How can a small binder hold a surface that mixes water-avoiding side chains, exposed backbone and charges of both signs? That is the problem at this site on the UPF0102 protein SIL87_11045 from Acetobacteraceae, where strands rich in valine and leucine lie beside loops carrying aspartate and arginine. Our binder is a helical miniprotein of 67 residues. All structures and binding effects described here are computed predictions, not measurements.

The target sequence is: MVKDISFTNSKIKSSRRAAEMRGRNAESVAADFYQQQDFVVLARRLRNAGGELDLVVASETVLAFIEVKARASFSAANEAVTRRQQRRLVAAAELAMADHPDWHRNETRFDVVLIVAGSVVPLVDAFRPDDPT

The binder starts as: SRRLHALQAEVLPNVAIAHEHGFSPEIIMRQLRRVFSRREAQRALDALEGGDAERVLRAAERYARLA

In silico complex, binder last:
Amino acid sequence: MVKDISFTNSKIKSSRRAAEMRGRNAESVAADFYQQQDFVVLARRLRNAGGELDLVVASETVLAFIEVKARASFSAANEAVTRRQQRRLVAAAELAMADHPDWHRNETRFDVVLIVAGSVVPLVDAFRPDDPT
Amino acid sequence: SRRLHALQAEVLPNVAIAHEHGFSPEIIMRQLRRVFSRREAQRALDALEGGDAERVLRAAERYARLA
């Protein structure tokens, strides 16, 4: 009679919190990586009608939308950033740029950043809005 | 140039890890084509898809020495 619902709920809350901390840690690690490259962070977890943008960063010449991926869980889907996800990210980015004309830079790009055991694996200019099928 | 070789040395391990984590050939090829010709990029991708990531990592080490 040792196990009760209270212990089970505590374990579920603890697991959920650990996952949230890993996600926030990965985004913070990615943000620090870009700041060390002389980018400034314009937004974090920005939501609009197109979806959620993990990070928006800019240098003097580049506006970059960063998708942050942590863990090998993406391997189960055989494709970590699907074409559907790419289209959603592009739509969210276009809405964000319309809302923030001061974010304009000469170059706009989409990066994907893998965080693997705390290490940063950047995939710079990973996809473009007009990539062929 | 030494800058191009440094970029090549960084991209190769990154795409090997990306491949391991389920990134598509299209995304991997785009990364490779930033610093490799189409033919060189295709050889690296073929090696990864054939399970020979060590060949790719040895090439990265060679480029690191040239940087």

Every substitution is made in the binder, and each variant is compared with the working design, the best one so far.

What happens with F23T, when the binder's loop residue Phe23 lies against the target's Ala80, Val81, Val112, Leu114 and Leu123? Predicted binding is reduced. Threonine only grazes Leu114 and Leu123, and is probably too short and polar to fill this hydrophobic patch. Phe23 stays.

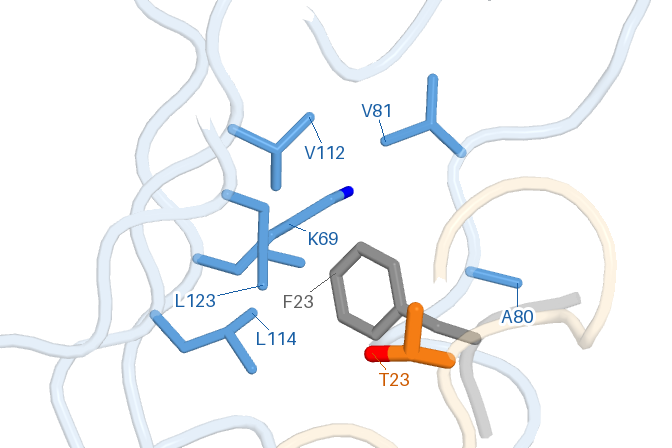
F23T near the target's Val81, Val112, Leu114 and Leu123, with the old side chain gray, the new one orange and target residues blue. Throughout, dashed lines are the polar contacts of just the one model drawn; the description keeps to bonds found in a majority of the models.

Ala18, in the binder's first helix, rests on the target's Leu123, so what does A18L do? The modelled interface deteriorates. Leucine reaches both Val121 and Leu123, but the binder shifts. It gains contacts with the target's Phe74 and Asn78, while Ile17 loses Val121 and Phe23 loses Val81 and Val112. The extra bulk seems to push its neighbours out of place, and alanine is kept.

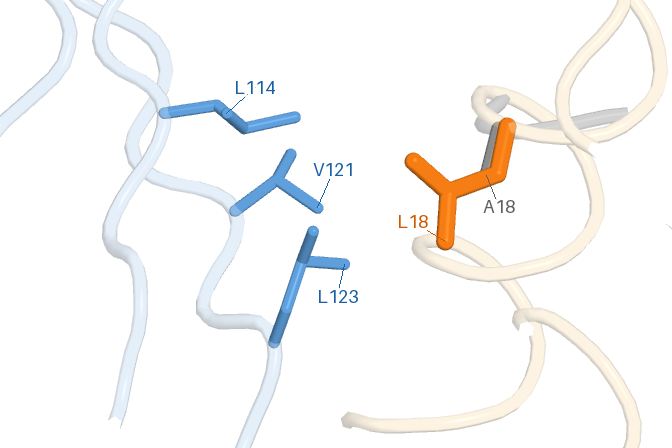
A18L beside the target's Val121 and Leu123, with the old binder laid onto the new pose.

Does shape alone matter in I27L, where Ile27 of the second helix just brushes the target's Val81, Gln86, Leu123 and Ala126? The substitution is predicted to destabilize the complex. Leucine settles against Ala126, but the binder's Phe23 loses Val81. Moving the branch point may disturb the packing around that ring, and Ile27 remains.

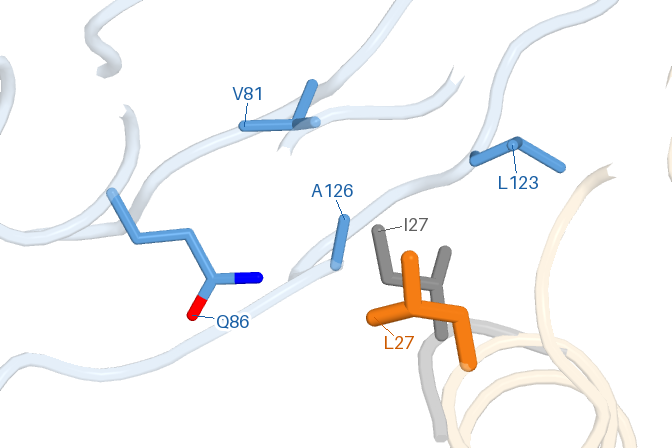
I27L among the target's Val81, Gln86, Leu123 and Ala126.

What about S24Y, which replaces a loop serine touching the target's Glu79? It is predicted to be damaging. Tyrosine lies against Thr82 and Arg83 instead. These contacts do not explain the loss, though a small polar residue may better suit the entrance to the second helix. Serine is retained.

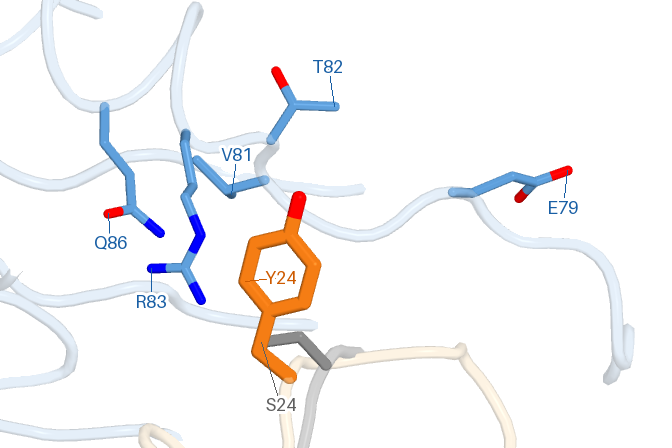
S24Y with the target's Glu79, Thr82 and Arg83.

How does A18Q fare, putting a polar side chain where alanine meets the target's Leu123? Predicted binding is greatly reduced, and no reliable bound arrangement emerges. Like leucine, glutamine may need more room than there is, and it also brings an amide to a greasy surface.

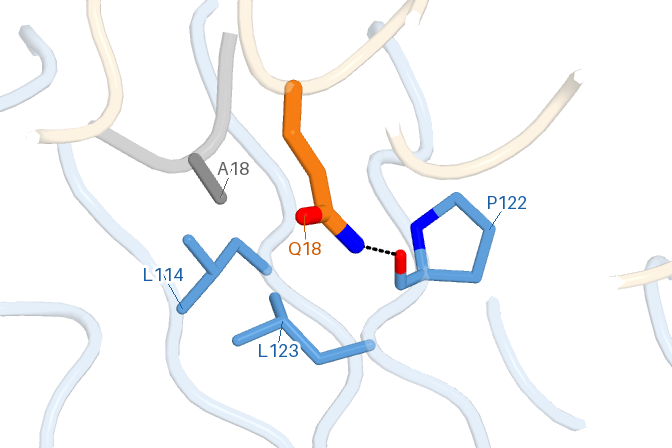
A18Q near the target's Leu114, Pro122 and Leu123.

What follows from I17Y, H21K and E26S together? Ile17 touches the target's Val121, and His21 skims Arg71, Phe74, Ser75, Ala80 and Val116. Glu26 forms a salt bridge with the target's Arg83 while lying near the like-charged Asp131. The modelled interface deteriorates sharply. Tyr17 spreads over Phe74, Leu114, Val116 and Val121, Lys21 meets Phe74, and Ser26 has no lasting partner. Broader contact evidently need not mean a better design, but no single substitution can be blamed, and all are dropped.

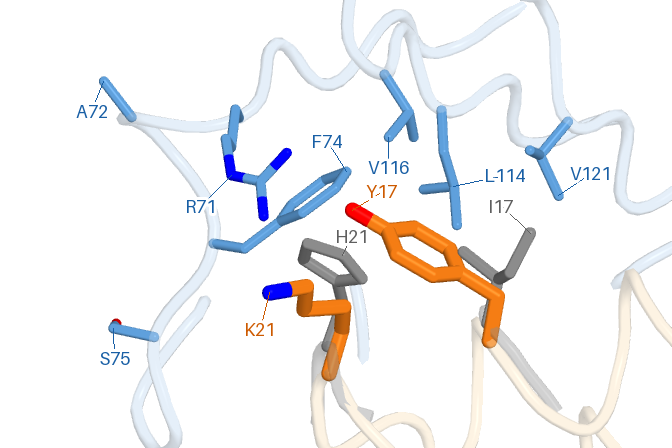
H21K and I17Y near the target's Phe74, Leu114, Val116 and Val121.

The binder's Arg30, in the second helix, lies on the target's Ala126 and Arg128, close to the latter's positive charge, and forms a salt bridge with Asp131. What does reversing its charge with R30D do? It is predicted to destabilize the complex severely, leaving the binder's placement uncertain. Aspartate might complement Arg128, but it is short and would trade attraction to Asp131 for repulsion.

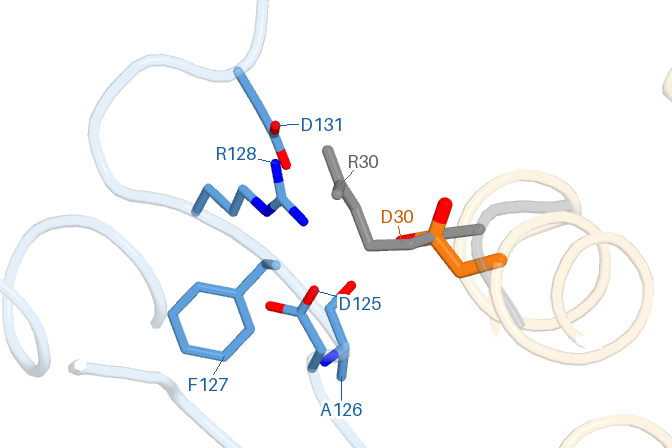
R30D near the target's Ala126, Arg128 and Asp131, with the variant laid onto the earlier pose.

Can a broad ring, in R30W, take over arginine's contacts with the target's Ala126, Arg128 and Asp131? Predicted binding is again greatly reduced, with no dependable pose. Tryptophan offers surface but no salt bridge, and its rigid ring may fit poorly. Arg30 stays.

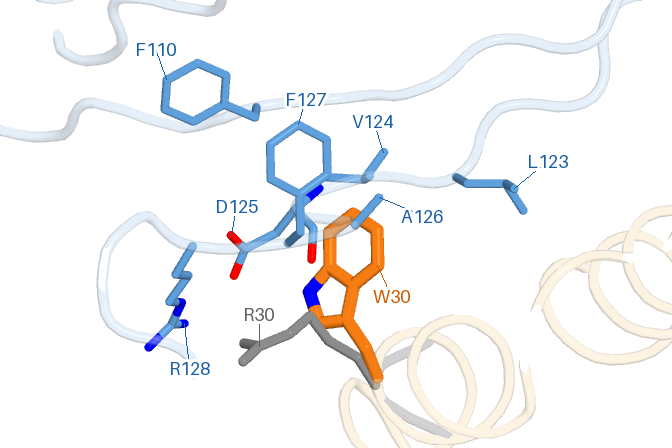
R30W near the target's Asp125, Ala126 and Arg128, with the variant laid onto the earlier pose.

Asn14, in the first helix, touches the target's Val121, so what comes of N14Y? Predicted binding is improved. Tyrosine keeps Val121 and adds Pro122, and its flat ring probably covers these nonpolar residues better than a small amide does. This variant becomes the working design.

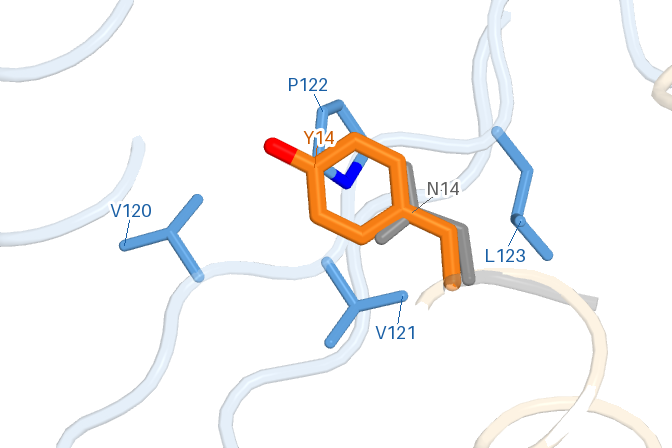
N14Y beside the target's Val121 and Pro122.

What does G22V do to the loop where the binder's Gly22 makes a backbone-to-backbone hydrogen bond with the target's Ala80? It is predicted to be highly damaging, and the binder finds no convincing seat. Glycine permits close approach and backbone angles that valine resists, and this bond may depend on either. Glycine is kept.

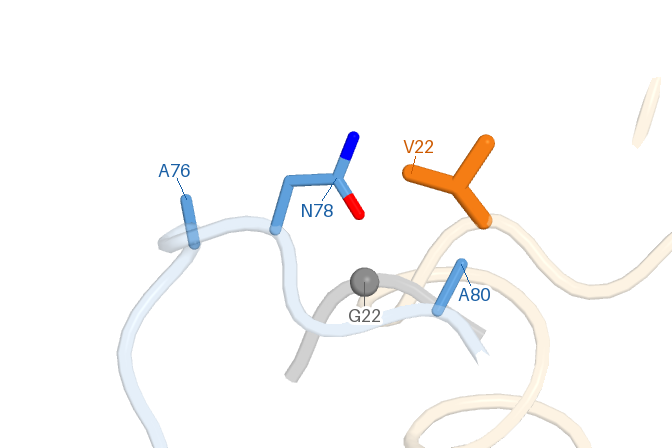
G22V near the target's Asn78 and Ala80.

How do Y14F, Q31A and R34K fare as a set? Tyr14 covers the target's Val121 and Pro122. In the second helix, Gln31 lies on Leu123 and hydrogen-bonds to the backbone of Val124, which Arg34 also touches. The modelled interface deteriorates badly, with no trustworthy pose. Alanine cannot make glutamine's hydrogen bond, a plausible cause, but the other substitutions may contribute. None is adopted.

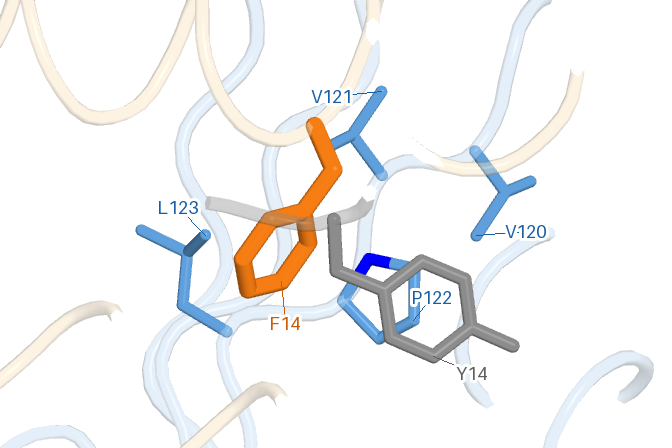
Y14F near the target's Val121 and Pro122.

If tyrosine suits position 14, what does it do in A18Y, where alanine rests on the target's Leu123? It is predicted to destabilize the complex greatly, and the binding geometry becomes uncertain. Leucine, glutamine and tyrosine differ in chemistry but are all larger than alanine, which points to limited space.

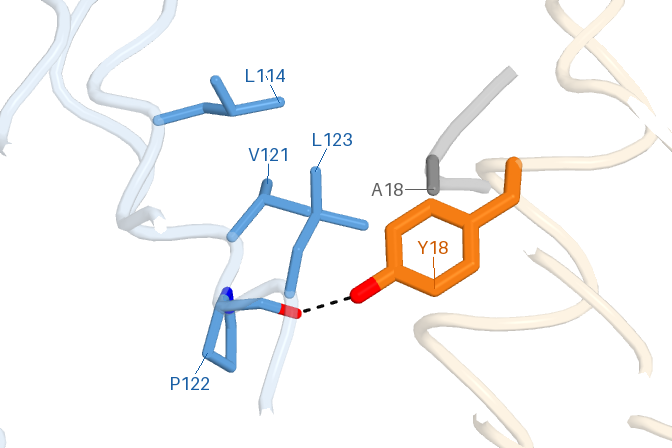
A18Y near the target's Leu114, Val121 and Leu123.

What is the effect of more hydrophobic character, through Y14L, G22F and Q31L? The original residues supply the packing on the target's Val121 and Pro122, the bond to Ala80, and the contacts with Leu123 and Val124, respectively. Predicted binding is drastically reduced, without a credible pose. Losing glycine fits the G22V result, and leucine cannot replace glutamine's hydrogen bond, but the effects cannot be separated. The working design stands.

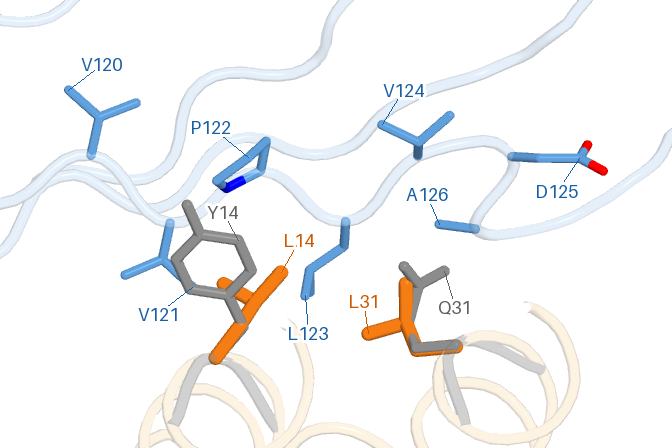
Y14L and Q31L along the target's Val121 to Val124, with the variant laid onto the earlier pose.

Is a long, flexible side chain enough in R30M, given arginine's packing on the target's Ala126 and Arg128 and its bridge to Asp131? The substitution is predicted to be severely damaging, and no placement is well supported. Methionine mimics arginine's stalk but lacks its charged tip, suggesting that the tip matters.

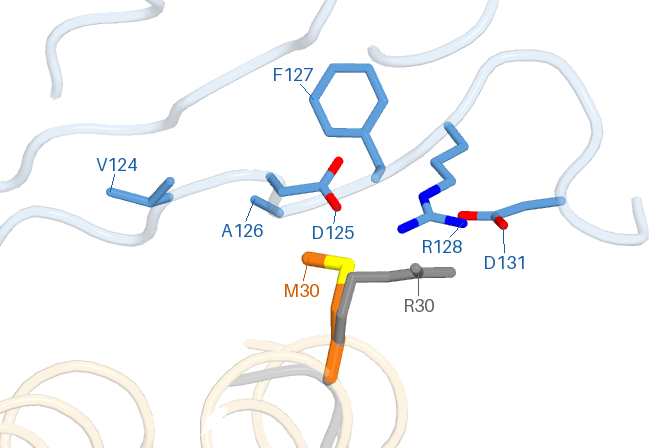
R30M near the target's Ala126, Arg128 and Asp131, with the variant laid onto the earlier pose.

What happens with I17L, E26K and R34Y, when Ile17 touches the target's Val121, Glu26 pairs with Arg83 near Asp131, and Arg34 touches Val124? The modelled interface deteriorates steeply, leaving no reliable contacts to inspect. Shape and charge change at separate places, so the cause is unresolved and the set is discarded.

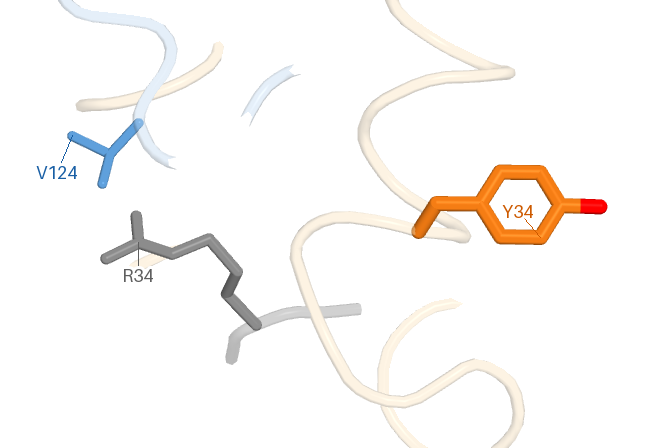
R34Y beside the target's Val124, with the variant laid onto the earlier pose.

Can a neutral hydrogen-bonding group, in R30N, stand in for arginine against the target's Ala126, Arg128 and Asp131? Predicted binding is greatly reduced. The binder shifts, and asparagine makes only glancing contact with Asp125. Every replacement tried here gives up the positive charge that pairs with Asp131, the likeliest common cause. Arg30 remains.

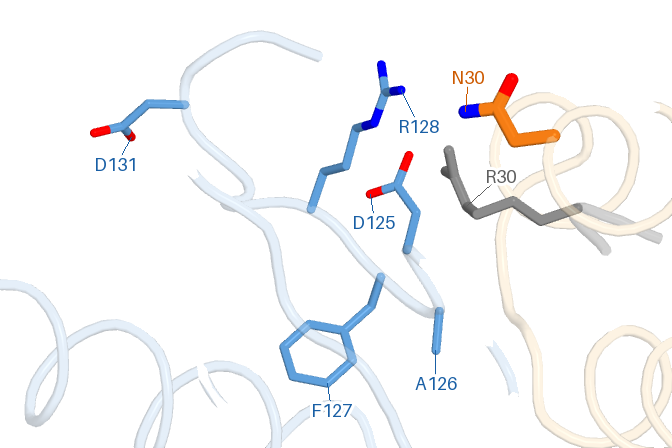
R30N near the target's Asp125, Arg128 and Asp131.

What do L7E, E26R and A44P do together? Leu7, in the first helix, and Ala44, in the third, have no steady contact with the target, while Glu26 bridges to its Arg83 and sits near Asp131. The combination is predicted to be advantageous and becomes the working design. Arg26 lies against the target's Pro132 and removes a negative charge near Asp131, though it gives up the bridge and now faces the like charge of Arg83. Glu7 and Pro44 remain clear of the target but could act through the binder's fold, so credit belongs only to the set.

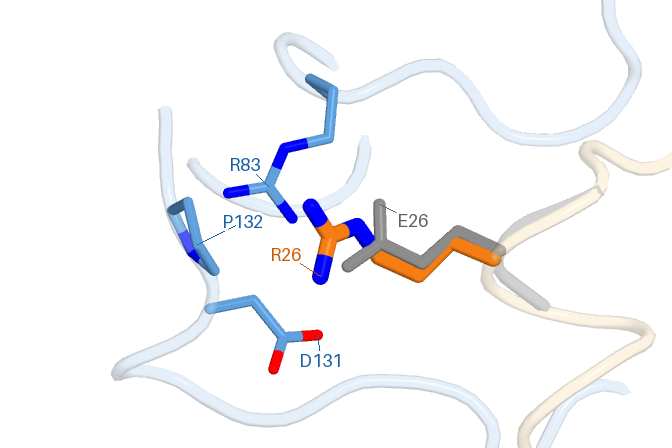
E26R with the target's Arg83, Asp131 and Pro132.

This variant is the best overall, carrying L7E, N14Y, E26R and A44P. Its interface is modelled with confidence, and its predicted binding is greatly improved over the start.

Its sequence is: SRRLHAEQAEVLPYVAIAHEHGFSPRIIMRQLRRVFSRREAQRPLDALEGGDAERVLRAAERYARLA

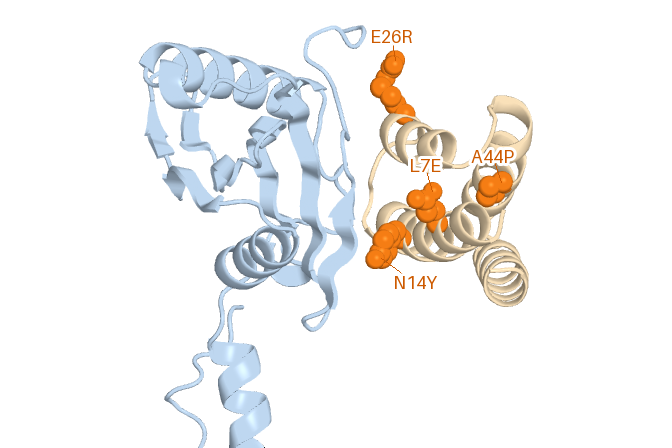
The final complex, with the target pale blue, the binder pale orange and the side chains that differ from the start as orange spheres.

For this target, the predictions favor a closely fitted hydrophobic centre bordered by specific polar contacts. The binder's Phe23 covers the target's Ala80, Val81, Val112 and Leu123, with Ile27 preferred to leucine nearby. Tyr14 supplies a ring over Val121 and Pro122. Ala18 should stay small against Leu123, Gly22 is favored for the backbone bond to Ala80, and serine is preferred to tyrosine at position 24. Arg30 provides the length and charge to pair with Asp131, and in the final model it also hydrogen-bonds to the backbone of Ala126.

The evidence is weaker for positions changed only in groups. The final model has Ile17 on the target's Val121, His21 on Phe74, Leu114 and Val116, Arg26 on Pro132, Gln31 bonded to the backbone of Val124, and Arg34 against that same valine. The predictions argue against adding bulk at positions 18 and 22, shrinking Phe23, replacing Arg30, or taking a new contact as proof of a better fit.